Side-chain swaps in a nanobody designed against MliC

The target was MliC, the membrane-bound lysozyme inhibitor of c-type lysozyme, from Parasphingopyxis.

Target sequence: MRSMAIATTFLALGACSGGSTTDTAEPDTAGPGTDIVAPETHEAIPQAFQGRWDFTEDTCADPGSEMRLDIEADRISYYESSATPETITQTGPGALTVDHRFSGEGEEWTETLAYSLSEDGERLTVTSPDGSMSVRMRCPA

Starting nanobody, numbered sequentially along the chain: EVQLVESGGGLVQAGGSLRLSCVASGIISSKRPLAWYRQPPGNERDWVATIAGIHTKYADSVKGRFTVSRDNAKNTLYLQMNSLEPEDTATYYCWDLIRRIWGQGTLVTVSS

This is the structural model for those sequences.
């Protein structure tokens, strides 16, 4: 009496969908000397970031909103403070890091903030180095 | 000088509720944008909710379960947390967006 029947039948009857593409394309390896793109710097805030930003459509219409943010080519205005951008670095599609010279209420200081646009350009996220952030919508003109 | 003090944290079973408070020591405008953040153990601080005036916004992970509110007469920000889950375990901080100040935090532990 010897019965060892381990029938492991693996039927791989998957037709892979007839590959219009069996892409084994390796992305081209970044060649020597081509692939560390120096971060692009700007002399002014790009137009995509410019305009008035606020928390909600209703707060856009409120002159007393404390969430207001006005971005111009050479000035960024928060509630009770404004800044001149000193270094504007593109960090990705719709993403900037800005070194600010702030002024407000008789004080001056510097701060680096990150600005990120949503894909449709209608939301703006501002991120501080400590990880705090604010999300705004674009206000109607 | 404004200081923020959170309270109301503690140990709660999954499915339970807690209400957090954040009391400001100075006068804060009724329109002041205030926020709740949380820091899970060993992780970065995550945004939870923001209130500015009567307007509120929430992170997707807490929508329908958490409610932010304020009592301007008491200079107090609240976070009502319902249907708590173990992943809600974190230290919760309030944040003044204008003054850029954090409270000291209150620990919430949700056990299964």
């Amino acid at each position: 009496m010897r019965s060892m029947a381990i029938a492991t039948t693996f039927l791989a009857l998957g037709a892979c969908s007839g590959g219009s593409t069996t892409d084994t394309a390796e992305p081209d390896t970044a060649g020597p000397g081509t692939d560390i793109v120096a971060p692009e710097t700007h002399e002014a805030i790009p137009q995509a970031f410019q305009g008035r930003w606020d928390f909600t459509e209703d707060t856009c219409a409120d002159p007393g909103s404390e969430m207001r943010l006005d971005i111009e080519a050479d000035r960024i205005s928060y509630y009770e403070s404004s800044a001149t951008p000193e270094t504007i670095t593109q960090t990705g599609p719709g993403a900037l890091t800005v070194d600010h010279r702030f002024s407000g209420e008789g004080e001056e200081w510097t701060e680096t903030l990150a600005y990120s646009l949503s894909e449709d350009g209608e939301r703006l996220t501002v991120t501080s180095p400590d990880g705090s952030m604010s999300v705004r919508m674009r206000c109607p003109a | 000088e404004v200081q923020l003090v959170e309270s109301g944290g503690g140990l709660v079973q999954a499915g339970g509720s807690l209400r957090l408070s954040c009391v400001a020591s100075g006068i804060i405008s009724s329109k002041r944008p205030l926020a709740w953040y949380r820091q899970p153990p060993g992780n970065e601080r995550d945004w939870v909710a923001t209130i500015a005036g009567i307007h509120t916004k929430y992170a997707d992970s807490v929508k329908g379960r958490f409610t932010v509110s304020r009592d301007n007469a008491k200079n107090t920000l609240y976070l009502q947390m319902n249907s708590l889950e173990p992943e809600d375990t974190a230290t919760y901080y309030c944040w003044d967006l204008i003054r850029r100040i954090w409270g000291q935090g209150t620990l919430v532990t949700v056990s299964s």

Every structure and every statement about binding here came from prediction, not measurement.

The first design carried K31Y in the binder's CDR1, where lysine formed a salt bridge with target D62 and lay against E66. It was predicted to bind much more weakly. No reliable complex emerged, and tyrosine was probably a poor substitute for a slender, positive side chain among these acidic residues.

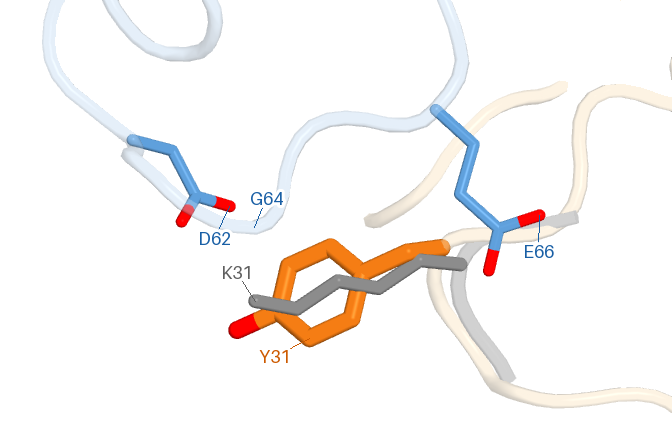
K31Y overlaid on the earlier pose near target D62, G64 and E66, with the old side chain gray, the new one orange and target residues blue. Only one of the repeated predictions is pictured each time, with dashes for its possible hydrogen bonds; a bond that most other predictions lack is treated as absent in the text.

Nearby, S29Y replaced a serine that hydrogen-bonded to target E66. Predicted affinity was far lower, and the binder's placement became uncertain. Tyrosine also has a hydroxyl, but its ring likely held that group too far out to stand in for serine's.

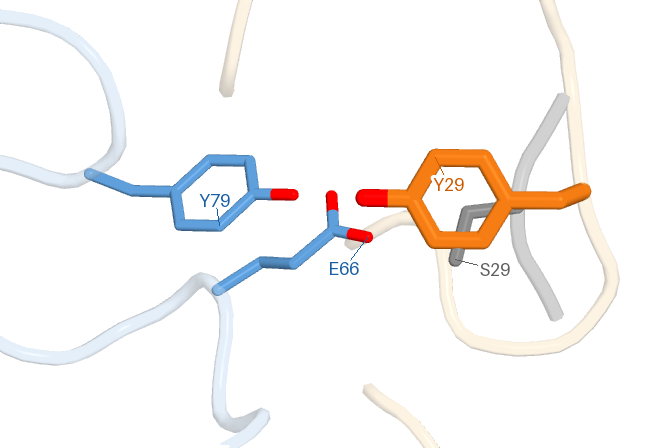
S29Y overlaid on the earlier pose, with target E66 and Y79.

In CDR3, R100T exchanged the arginine that paired with target E111. The predicted effect was strongly negative. There was no trustworthy model to inspect, but threonine lacks both the charge and the reach for that salt bridge.

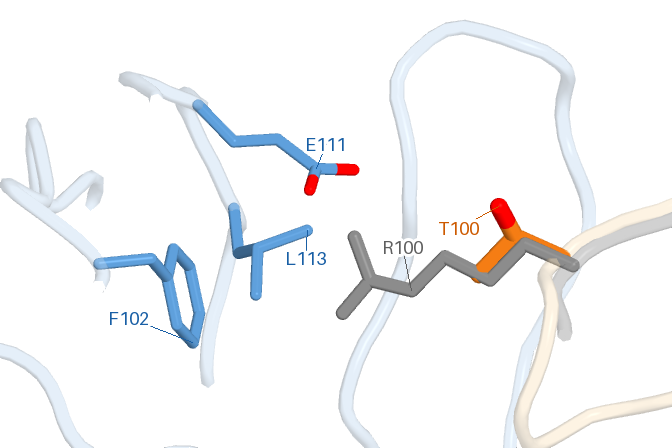
R100T on the earlier pose, with target F102, E111 and L113.

R100P put proline in place of the same E111 partner. This too was expected to reduce affinity sharply, and it gave no dependable pose. Proline may have strained the loop, though the simplest explanation for both swaps was the missing charge pair.

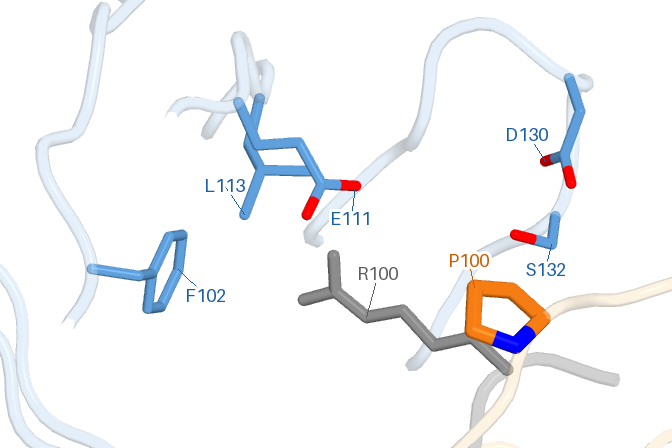
R100P on the earlier pose, with target F102, E111, L113, D130 and S132.

The swap I98T changed a CDR3 isoleucine that rested against target E66 and Y79. The design was predicted to bind more weakly. Threonine made a hydrogen bond to E66, and binder R32 now also packed against that glutamate, but the contact with Y79 was gone. An exposed hydrogen bond competes with water, and this one apparently did not repay the lost nonpolar packing.

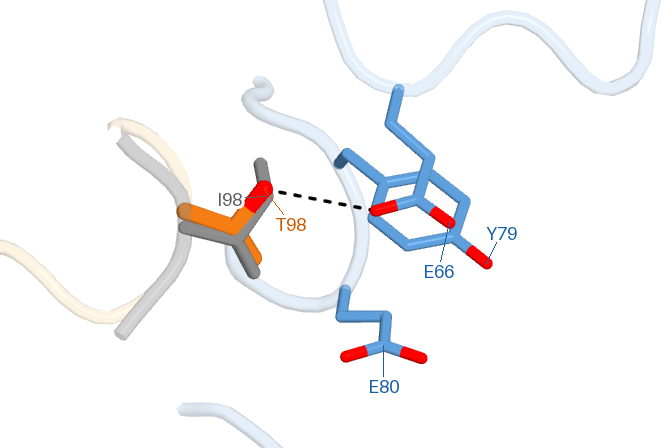
I98T with target E66, Y79 and E80.

At the base of CDR3, W95P replaced a tryptophan lying against target S132. Predicted affinity fell steeply, with no well-defined complex. Losing the broad indole ring could have cost both that contact and support for the loop, and proline's backbone restraint may have added to the damage.

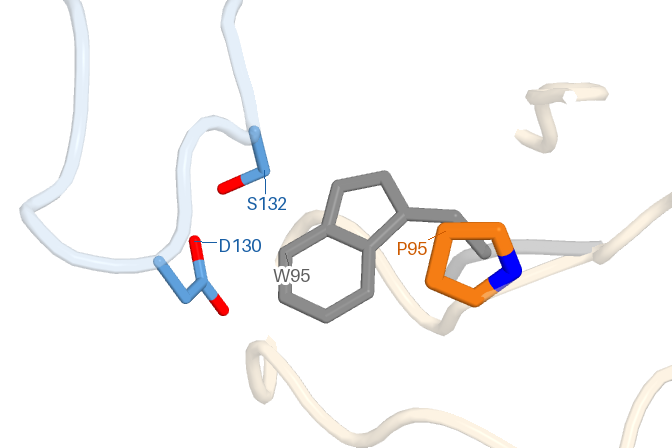
W95P overlaid on the earlier pose, with target D130 and S132.

In CDR2, H55V altered a histidine that touched target F55, T56, D58 and T59. Binding was predicted to be much weaker, and the pose was unresolved. Short, nonpolar valine probably could not cover a patch that was aromatic at one end and polar at the other.

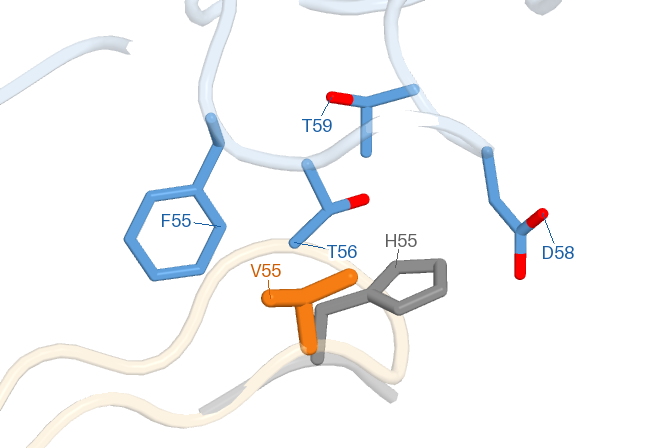
H55V on the earlier pose, with target F55, T56, D58 and T59.

Also in CDR2, K57Q replaced a lysine that leaned on target F55 and hydrogen-bonded to its backbone. The design was predicted to bind more tightly and became the parent sequence. Glutamine kept both interactions and added a hydrogen bond to the backbone of target V135. Its amide can donate and accept hydrogen bonds, which plausibly suited exposed backbone better than lysine's charged tip did.

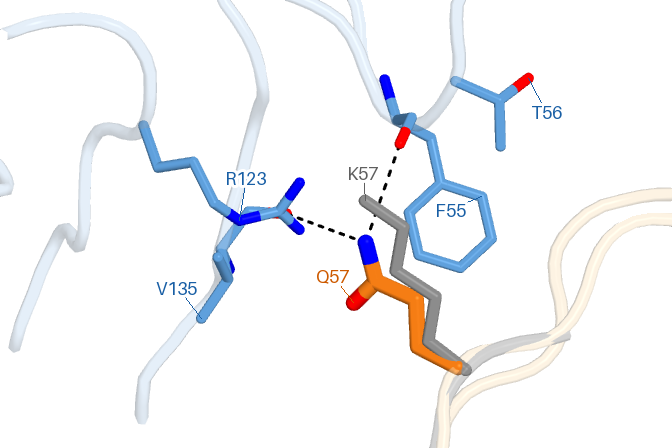
K57Q with target F55, T56, R123 and V135.

The next design combined R32T+I51K. In the binder, R32 had a salt bridge to target E66, while I51 in CDR2 only grazed F55. The predicted effect was large and negative, and no credible complex was obtained. The lost salt bridge was an obvious suspect, but a new charge at 51 could also have disturbed CDR2, and the two could not be separated.

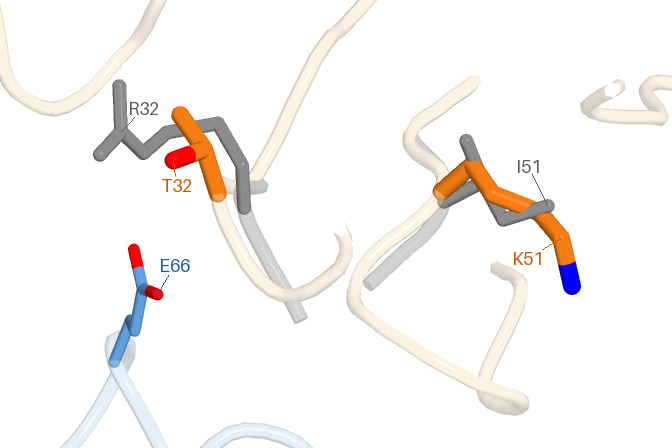
R32T+I51K overlaid on the earlier pose, with target E66.

K31R+I98L paired two conservative swaps. In the parent sequence, K31 bridged to target D62 and touched G64 and E66, and I98 sat against E66 and Y79. Predicted affinity was far lower, again without a settled pose. Charge and hydrophobicity were both preserved, so side-chain shape may have mattered at one site or both.

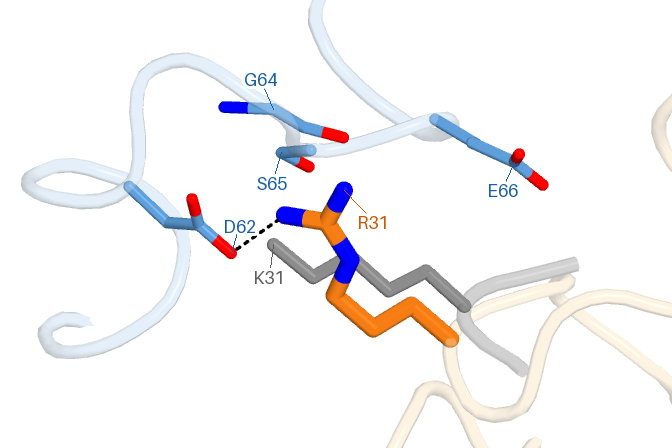
K31R with target D62, G64, S65 and E66.

Q57H replaced the glutamine that lay against target F55 and hydrogen-bonded to the backbones of F55 and V135. It was expected to reduce affinity greatly. The model was too uncertain to give contacts, but a shorter, stiffer histidine may have missed backbone groups that flexible lysine and glutamine could reach.

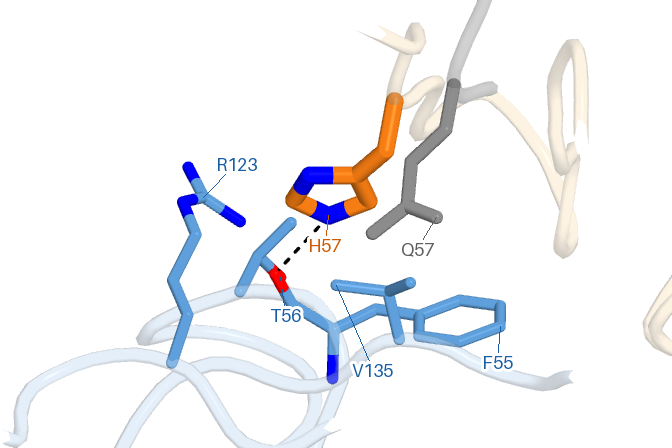
Q57H with target F55, T56, R123 and V135.

In I51T+L97M, the isoleucine had only marginal contact with target F55, and the CDR3 leucine rested on M67. Predicted affinity was higher, and both swaps entered the parent sequence. T51 remained peripheral, while M97 kept M67 and also reached target S134. Elsewhere, binder H55 lost its contact with T59, and Q57 its hydrogen bond to the F55 backbone. Methionine's longer, pliable chain offered a reasonable explanation for the gain, although neither swap was tested alone.

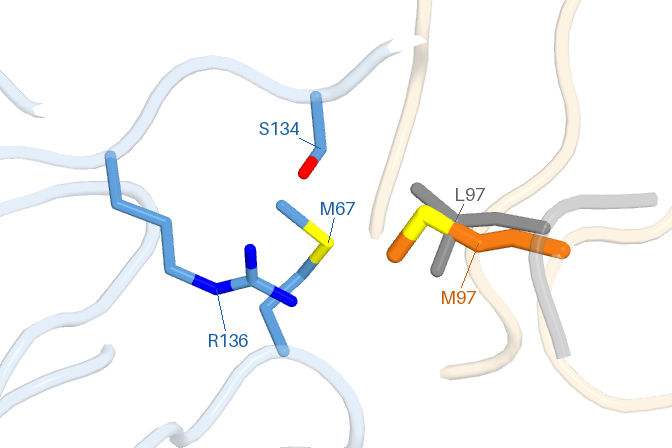
L97M with target M67, S134 and R136.

T51I+W95S restored isoleucine at the edge of target F55 and replaced the tryptophan that covered S132. This design was predicted to bind far more weakly. I51 still just brushed F55, and S95 made no lasting contact with the target. Binder H55 regained T59, and Q57 recovered its bond to the F55 backbone but lost the one to V135. Because earlier parent sequences had tolerated I51 and W95P had also fared badly, loss of the tryptophan was the likelier main cause.

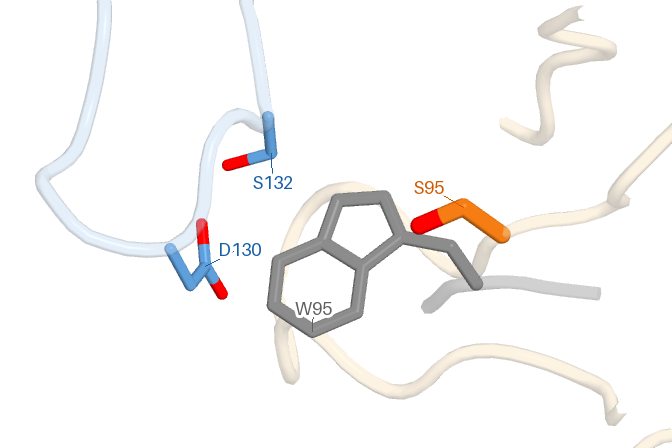
W95S with target D130 and S132.

I54G removed a CDR2 side chain that had no persistent contact with the target. The predicted effect was positive, and the swap joined the parent sequence. Glycine made no steady contact either, so the contacts did not explain the result. It may have let the loop turn more easily just before the binder's H55.

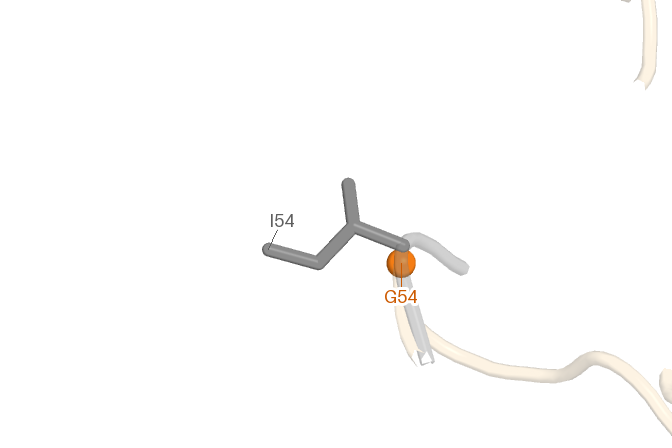
I54G, with no target residue near enough to be drawn.

M97F exchanged the methionine spanning target M67 and S134. Predicted affinity was lower. Phenylalanine kept S134 but lost M67, which both leucine and methionine had touched, suggesting that a rigid ring fitted this spot less well than an aliphatic or sulfur-containing chain.

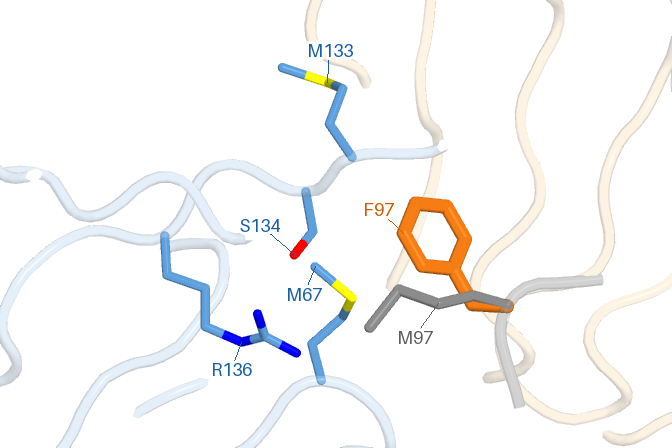
M97F with target M67, M133, S134 and R136.

In CDR2, T56E changed a binder threonine that only skimmed target F55. Predicted affinity was essentially unchanged, and the parent sequence kept threonine. Glutamate was just as peripheral, which probably explained why the added charge mattered so little.

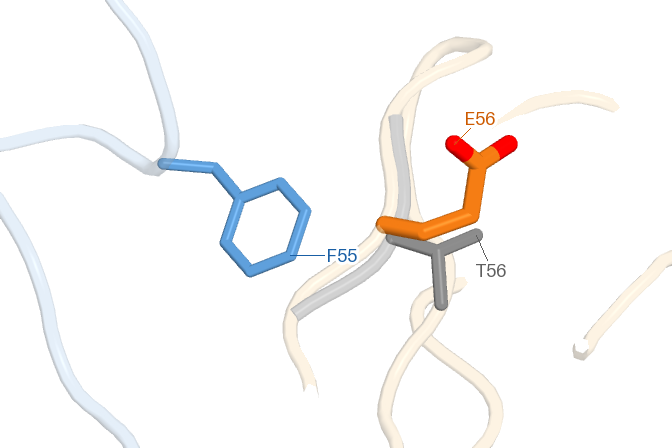
T56E with target F55.

The best design overall was I51T+I54G+K57Q+L97M. It was predicted to bind much more tightly than the starting nanobody, and its interface was modelled with confidence.

Final sequence: EVQLVESGGGLVQAGGSLRLSCVASGIISSKRPLAWYRQPPGNERDWVATTAGGHTQYADSVKGRFTVSRDNAKNTLYLQMNSLEPEDTATYYCWDMIRRIWGQGTLVTVSS

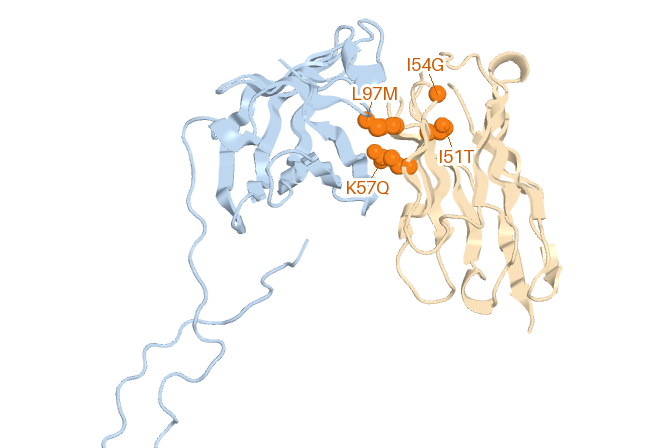
The final complex, with the target pale blue, the binder pale orange and the side chains that differ from the start as orange spheres.

Against this target, the predictions favored meeting the acidic residues with the binder's original partners: K31 for D62, R32 and a small hydrogen-bonding S29 for E66, and R100 for E111. Around target F55, they favored histidine at binder position 55, which hydrogen-bonded to D58 in the final model, and glutamine at 57 to reach the V135 backbone. Glycine was preferred at 54, threonine at 51 was favored only together with M97, and 56 tolerated a negative charge.

In CDR3, the predictions favored a large ring at 95 over target S132, a flexible nonpolar chain at 97 across M67 and S134, and isoleucine at 98 against Y79. The binder's framework residues Y37, W47 and W102 also lined the target's D130 to M133 stretch, though they were never varied. The swaps to avoid were those that removed a salt bridge, put an aromatic ring at 29, 31, 57 or 97, or shrank the side chain at 55, 95 or 98.